# Swaps in a minibinder against a TfoX N-terminal domain-containing protein

The target is a TfoX N-terminal domain-containing protein from Alphaproteobacteria.

Target sequence: MAYDSGLVDWVVEALEPLGTVSQRRMMGGATLYLDDTIFALVVGDGLYFKADAESDARWDAAGCARFTYEAKGKVNTFNYRAAPDAVHDDADTMREWALLAVEAGRRAPPPRRKRGPAPKG

Starting binder sequence: GLRAKIREAEKRLGTEDGDDEAFNIAVEVREEGDKELLREFVALLRRNQPLFDSDEFEAIYRVANQ

In silico complex, binder last:
């Protein structure tokens, strides 16, 4: 496991007025959901918010770089944006940027099957 | 072996840790370089695609096919 669970705890605390944050393991870290809507990724020390074409200009204006990951020497990117530093010190700021990411998550198609342990057999 | 690992991982897709496990298997499949295992893994991903967020599906698929 290679991600900061204390950072996840902070996100959960800051977003409590907005809904229930849940997590699923991915890429050695965790993807985060607000009421089942994907909105963020936590890997290592980093918090990355989901972006899309609609929101890109706002992330770009704030100077938020895209998340990259390396697998077998190849660098891959997704349109998740490094959170502005201020989110770590201010719950209102965390909620503002997280909501932008949640809106991007709401625009994406959700999984079409129920998630949980699959029936055997 | 890796083929059995792939079969077992399918049972856990959609669970809290299952997508991370699938990502790790995608790395192993690419490292193995066996075209039949790749086809089998891709088939597993495609038949379970409704369980994935599109970002997750794409990440796992890209890693396996590199």
């Amino acid at each position: 496991m290679a991600y900061d669970s204390g950072l996840v705890d902070w996100v959960v605390e800051a977003l409590e007025p907005l809904g229930t944050v849940s997590q699923r393991r991915m890429m050695g870290g965790a993807t985060l959901y607000l009421d089942d809507t994907i909105f963020a990724l936590v890997v290592g020390d980093g918090l990355y918010f989901k972006a899309d074409a609609e929101s890109d200009a706002r992330w770009d204006a704030a100077g938020c770089a895209r998340f990259t990951y390396e697998a077998k020497g190849k660098v891959n990117t997704f349109n998740y944006r490094a959170a502005p530093d201020a989110v770590h010190d201010d719950a209102d700021t965390m909620r503002e940027w997280a909501l932008l990411a949640v809106e991007a998550g709401r625009r994406a198609p959700p999984p079409r099957r129920k998630r949980g342990p699959a029936p055997k057999g | 072996g890796l083929r059995a690992k792939i079969r077992e991982a399918e049972k856990r897709l959609g669970t809290e840790d299952g997508d991370d496990e699938a990502f790790n298997i995608a790395v192993e499949v690419r490292e193995e370089g066996d075209k039949e295992l790749l086809r089998e893994f891709v088939a597993l991903l495609r038949r379970n695609q409704p369980l994935f967020d599109s970002d997750e599906f794409e990440a796992i698929y890209r890693v396996a096919n590199q």

All structures and binding outcomes here are computed predictions, not measurements.

## Trial 1: Glu56 to Ile

Glu56, in the binder's fourth helix, rests against target Met26 and hydrogen-bonds to target Thr31 and Tyr33. How does Ile here affect the predicted favourability of binding?

It goes up sharply, and this variant becomes the running best. Ile56 gives up the hydrogen bonds, keeps target Met26 and adds target Ile38. This largely greasy patch probably suits a hydrocarbon better than a charge, which is costly to bury.

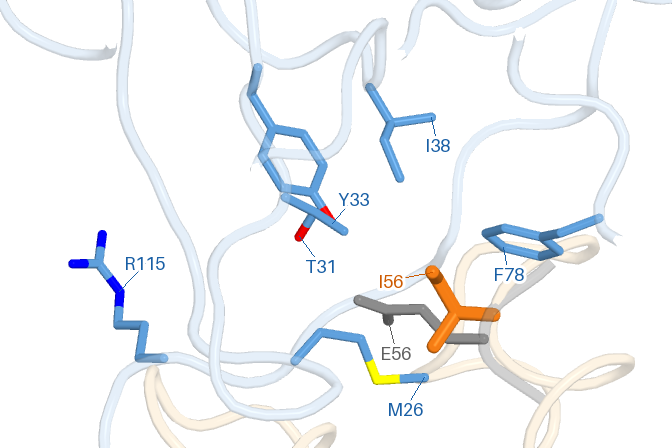
Binder Glu56 (gray) to Ile (orange), with target residues including Met26, Thr31, Tyr33 and Ile38 in blue. These views use one predicted model apiece and draw its polar contacts as dashes; the description keeps to bonds found in a majority of the models.

## Trial 2: Arg30 to Gln

Arg30, in the binder's second helix, hydrogen-bonds to the backbone of target Ala71 and lies near the like charge of target Lys74. With Gln here, is the binder predicted to attach better?

No, far less well. Gln30 contacts target Lys72 instead, and binder Thr15, Glu16 and Asp20 lose backbone hydrogen bonds to target Arg24 and Arg25. Arginine's bond may be worth more than any relief from repulsion.

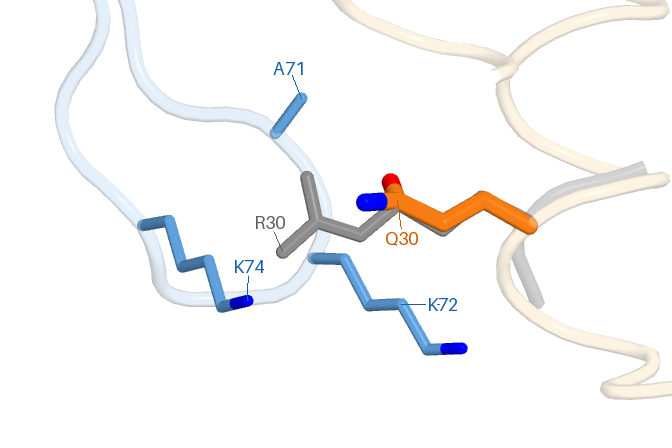
Binder Arg30 to Gln, with target Ala71, Lys72 and Lys74.

## Trial 3: Phe52 to Asp

Phe52, in a binder loop, only grazes target Pro111. For predicted binding, is the Asp variant an upgrade or a downgrade?

A large downgrade. No reliable bound arrangement emerges. So slight a contact does not explain this, though the ring may support the binder's own fold.

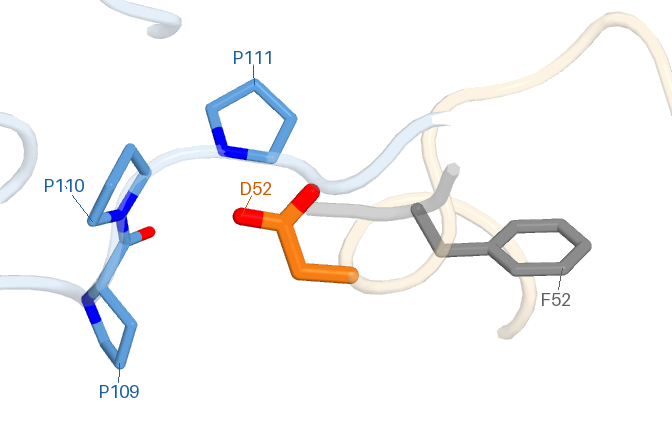
Binder Phe52 to Asp, with target Pro109, Pro110 and Pro111.

## Trial 4: Thr15 to Tyr

Binder loop residue Thr15 makes a backbone hydrogen bond to target Arg24. Is Tyr a predicted upgrade?

No, a steep downgrade. Tyr15 lies against target Ala118 and Pro119, while binder Gly14, Glu16 and Asp20 lose hydrogen bonds to target Arg24, Arg25 and Gly28, respectively. The bulky ring may pull the loop out of position.

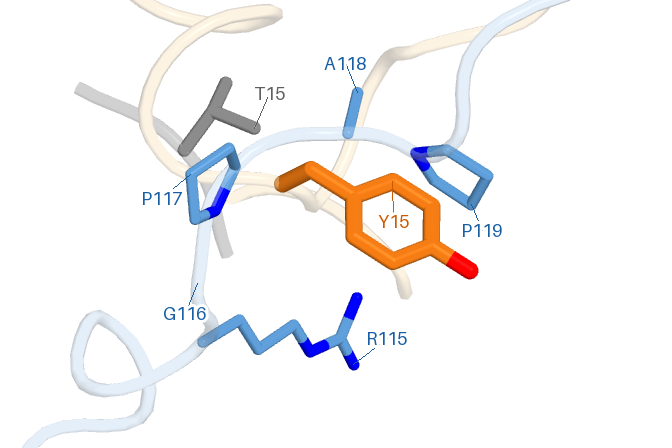
Binder Thr15 to Tyr, with target Arg115 through Pro119.

## Trial 5: Lys5 to Arg

Lys5, in the binder's first helix, has no lasting contact with the target. Would you expect Arg to loosen the binder's hold?

Yes, the modelled hold loosens. Arg5 finds no regular partner either, and binder Gln66 loses its hydrogen bond to target Asn76. The contacts at position 5 offer no explanation.

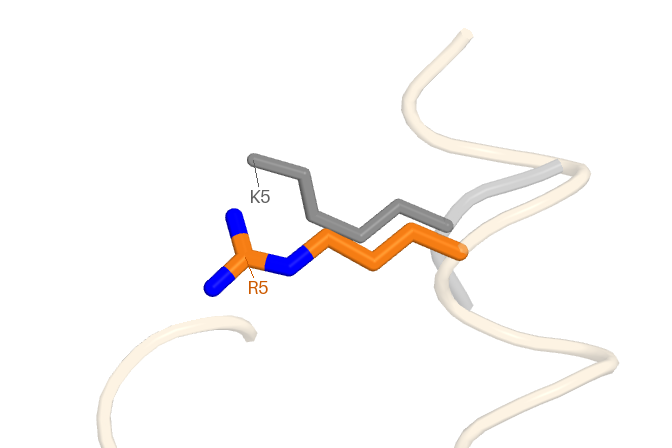
Binder Lys5 to Arg, with no target residue near enough to draw.

## Trial 6: Arg30 to Met

The running best retains Arg30 and its bond to the backbone of target Ala71. What does Met do to the computed favourability of binding?

It drops a long way, and the binder cannot be placed with confidence. Methionine is long and flexible, but its side chain donates no hydrogen bond, which may be what matters.

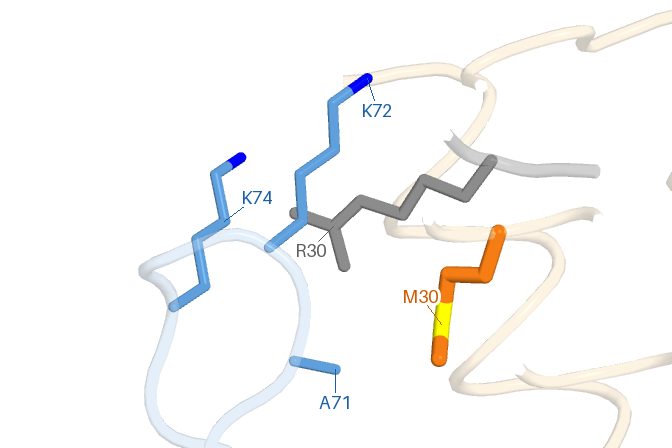
Binder Arg30 to Met, overlaid on the earlier pose beside target Ala71, Lys72 and Lys74.

## Trial 7: Leu51 to Ser

Leu51, in the binder's third helix, leans on target Arg113 and Lys114. Does the modelled binder attach better with Ser?

No, much less well. Ser51 merely brushes target Arg24. Binder Gly14 and Asp55 lose hydrogen bonds to target Arg24 and Tyr80, and binder Ile56 parts from target Ile38. Leucine's bulk probably helps seat the binder against the target loop.

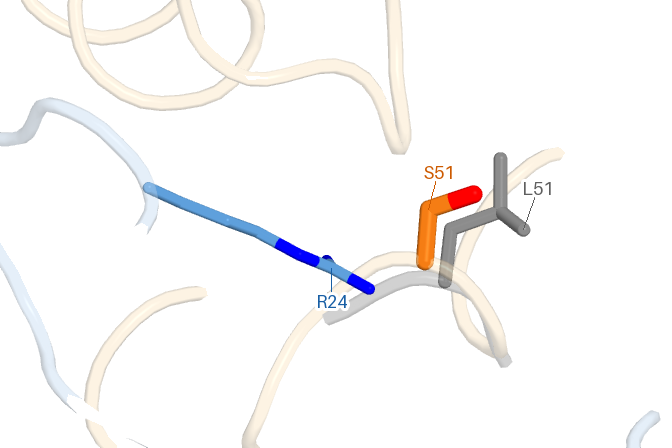
Binder Leu51 to Ser near target Arg24, with the old binder overlaid on the new pose.

## Trial 8: Asp53 to Leu

Binder loop residue Asp53 hydrogen-bonds to target Tyr33, nestles against that ring and target Ile38 and Pro111, and forms a salt bridge with target Arg113. Is the Leu variant a predicted upgrade or downgrade?

A severe downgrade, with no dependable placement on the target. Leucine can make neither the hydrogen bond nor the salt bridge, and nonpolar neighbours apparently cannot compensate.

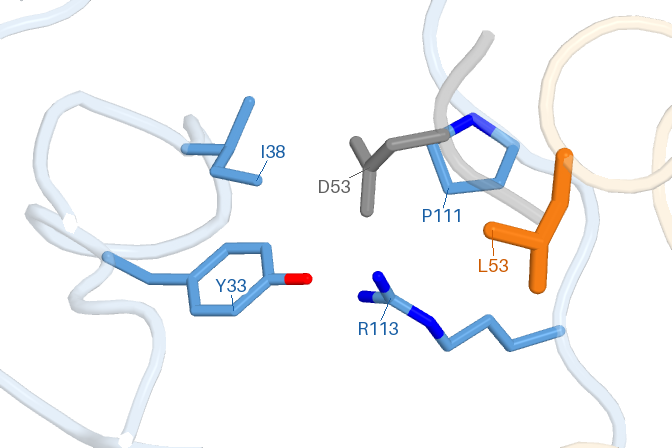
Binder Asp53 to Leu, overlaid on the earlier pose beside target Tyr33, Ile38, Pro111 and Arg113.

## Trial 9: Asp20 to Lys

Asp20, in the binder's second helix, touches target Arg25 and Met26 and hydrogen-bonds to the target backbone at Arg25, Met27 and Gly28. Is Lys an upgrade?

No, it is predicted to be a major downgrade, and the bound arrangement becomes uncertain. Aspartate likely accepts hydrogen bonds from the target loop's backbone NH groups, which lysine's side chain cannot do.

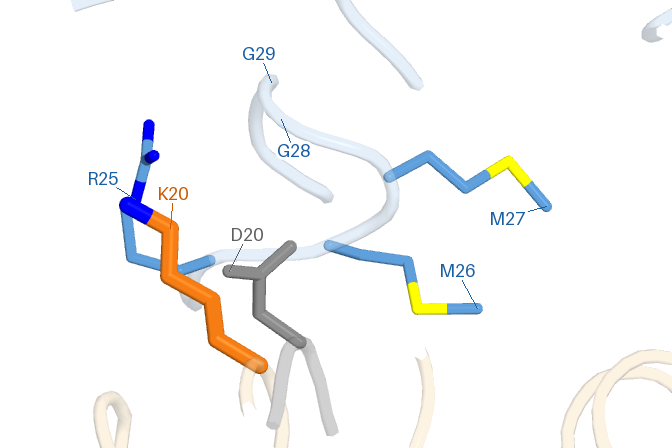
Binder Asp20 to Lys, overlaid on the earlier pose beside target Arg25 through Gly29.

## Trial 10: Asp20 to Gly

Binder Asp20 sits along target Arg25 through Gly28. Would you expect Gly here to loosen the hold?

Yes, the predicted hold loosens greatly, and no convincing complex forms. Glycine adds neither bulk nor positive charge, so losing the carboxylate probably explains both swaps here.

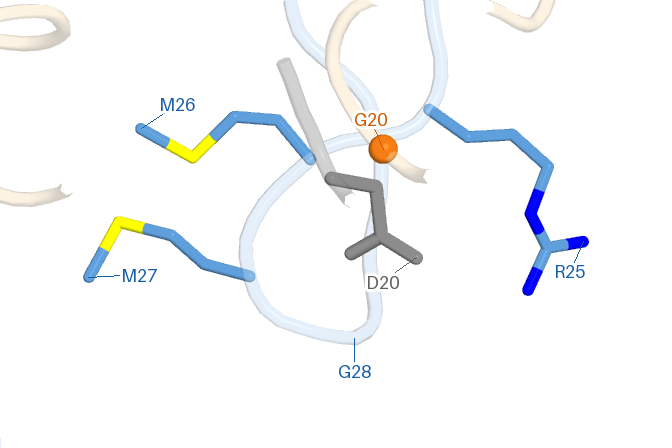
Binder Asp20 to Gly, with target Arg25, Met26, Met27 and Gly28.

## Trial 11: Asp53 to Ile

Binder Asp53 has target Tyr33 and Arg113 as its polar partners. How is the predicted favourability of binding affected by Ile?

It falls steeply, leaving the binder's position in doubt. Isoleucine fares like leucine, suggesting that polar bonding matters here more than how a hydrocarbon branches.

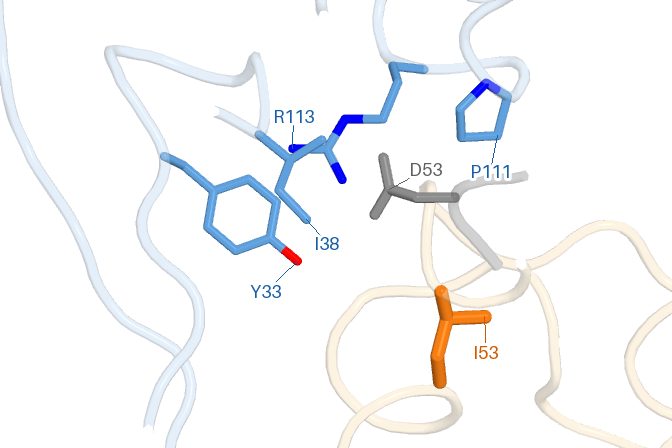
Binder Asp53 to Ile, with target Tyr33, Ile38, Pro111 and Arg113.

## Trial 12: Asp55 to Leu

Asp55, in the binder's fourth helix, forms a salt bridge with target Lys50, touches target Phe78 and Tyr80, and hydrogen-bonds to the latter. Is the binder expected to attach better with Leu?

No, far less well. It has no trustworthy bound position. Leucine could suit the aromatic rings, but losing both polar links probably outweighs that.

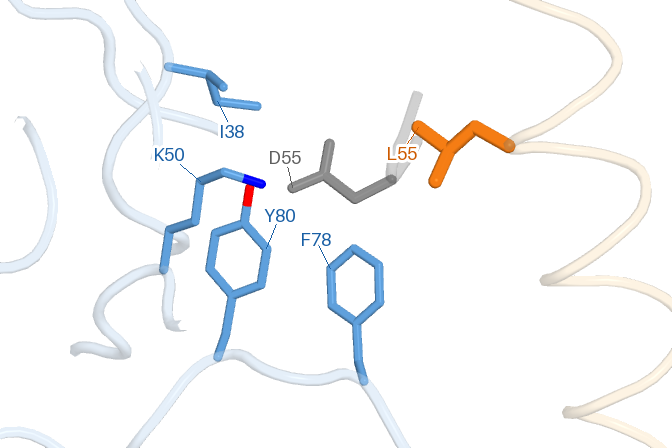
Binder Asp55 to Leu, overlaid on the earlier pose beside target Ile38, Lys50, Phe78 and Tyr80.

## Trial 13: Arg30 to Leu

Binder Arg30 reaches the target backbone at Ala71. For computed binding, is the Leu variant an upgrade or a downgrade?

A large downgrade, without a reliable fit to the target. Gln, Met and Leu all remove the charge near target Lys74, yet all fare badly, which points to a need for arginine's long, hydrogen-bonding side chain.

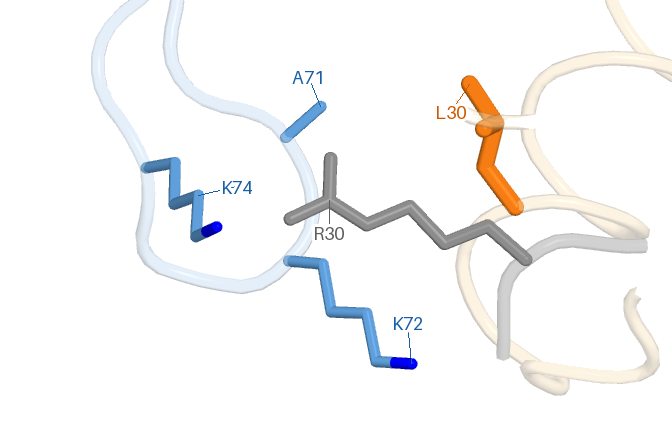
Binder Arg30 to Leu, overlaid on the earlier pose beside target Ala71, Lys72 and Lys74.

## Trial 14: Ala59 to Met

Ala59, in the binder's fourth helix, touches target Phe78. Is Met a predicted upgrade?

Yes, an upgrade, and it joins Ile56 in the running best. Met59 reaches target Met26 and Tyr80 as well as Phe78, which binder Arg62 now also touches. The longer side chain likely fills nonpolar space that alanine leaves empty.

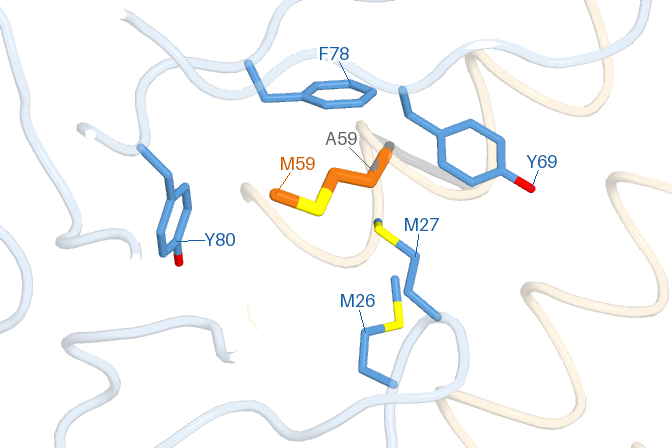
Binder Ala59 to Met, with target Met26, Met27, Tyr69, Phe78 and Tyr80.

## Trial 15: Pro50 to Asp

Pro50, in the binder's third helix, shares a backbone hydrogen bond with target Arg112. Would you expect Asp to loosen the hold?

No, the predicted hold tightens, and Asp50 enters the running best. It lies against target Arg112 and Arg113, bonds backbone to backbone with both, and forms a salt bridge with Arg113. Binder Gly14 and Asn48 gain hydrogen bonds to target Gly116 and Arg113, and binder Asp53 pairs with target Arg115. This basic loop probably welcomes the negative charge and the backbone NH that proline lacks.

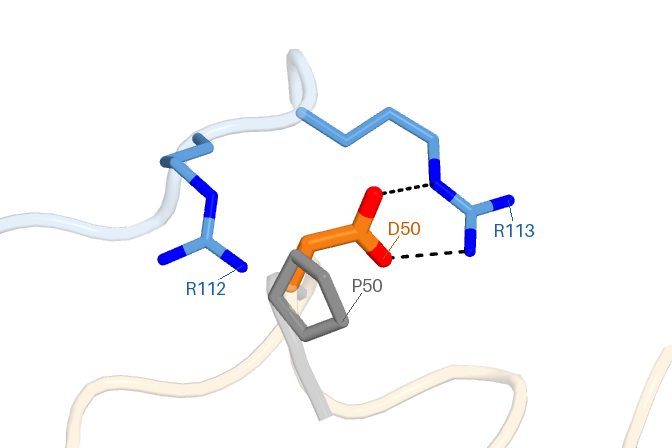
Binder Pro50 to Asp, with target Arg112 and Arg113.

## Trial 16: Leu51 to Met

Binder Leu51 now rests on target Arg113. How does Met affect the computed favourability of binding?

It is essentially unaffected, so the running best keeps Leu. Met51 holds the same contact, although binder Gly14, Glu31 and Asp53 lose polar links to target Gly116, Lys72 and Arg115. Given the serine result, a sizeable nonpolar side chain seems to be what counts.

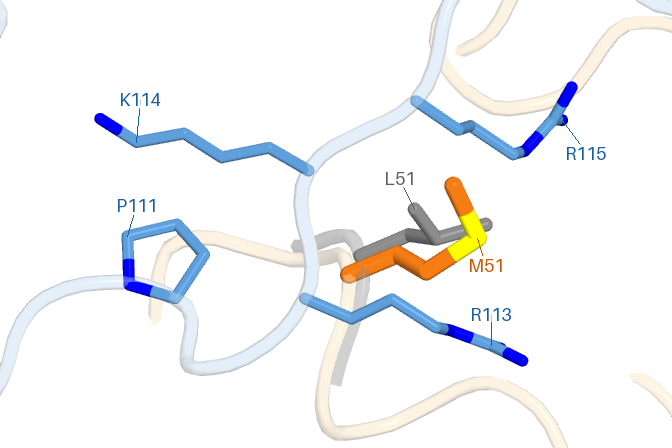
Binder Leu51 to Met, with target Pro111, Arg113, Lys114 and Arg115.

## Trial 17: Asp55 to Tyr

Binder Asp55 still pairs with target Lys50 and hydrogen-bonds to target Tyr80. With Tyr here, is the binder predicted to attach better?

No, much less well, and where it sits is unclear. Tyrosine can hydrogen-bond but, like leucine, is larger and uncharged, suggesting that this site needs a compact acid.

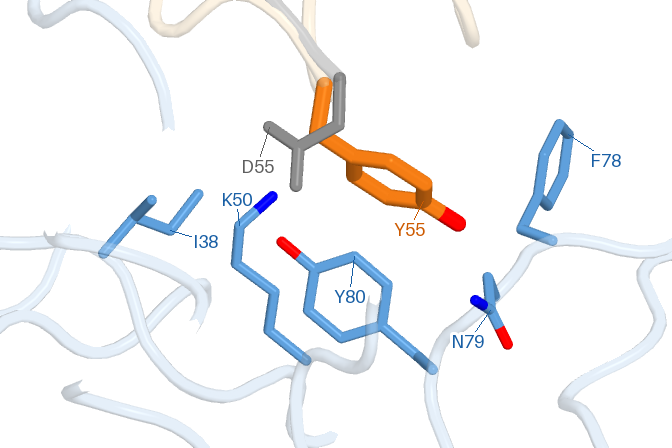
Binder Asp55 to Tyr, overlaid on the earlier pose beside target residues including Lys50, Phe78 and Tyr80.

## What this target wants from a binder

The best design overall combines Glu56 to Ile, Ala59 to Met and Pro50 to Asp. Its interface is confidently modelled, and its predicted binding is far better than the starting binder's.

Its sequence: GLRAKIREAEKRLGTEDGDDEAFNIAVEVREEGDKELLREFVALLRRNQDLFDSDIFEMIYRVANQ

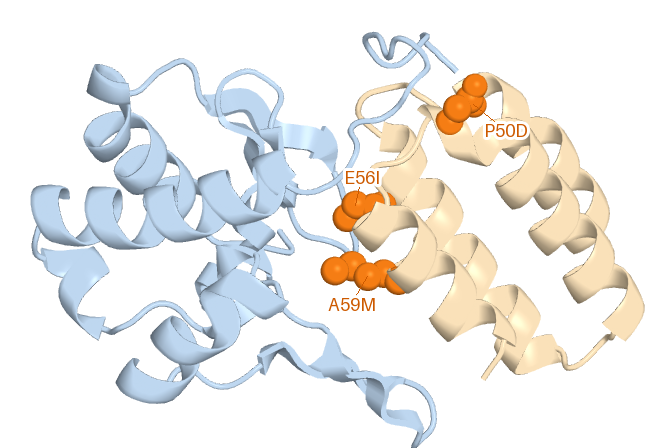
The whole complex, with the target pale blue, the binder pale orange and binder Asp50, Ile56 and Met59 as orange spheres.

The predictions favour a nonpolar centre around target Met26. Binder Phe23, Ile56, Met59 and Ile60 all touch it, with Ile56 extending to target Ile38 and Met59 to target Phe78 and Tyr80. Binder positions 23 and 60 are untested.

Around that centre, they favour binder aspartates: Asp20 for the target backbone at Met27 and Gly28, Asp50 for target Arg113, Asp53 for target Tyr33 and the basic loop, and Asp55 for target Lys50 and Tyr80. They also favour keeping the binder's Arg30, Phe52 and Lys5, with Leu or Met at 51.

In the binder, the predictions argue against hydrophobic replacements at 30, 53 and 55, Gln at 30, removing the acid at 20, a small polar residue at 51 and a bulky ring at 15. Trading charge for hydrocarbon pays at 56, but not at the charged positions tried around it.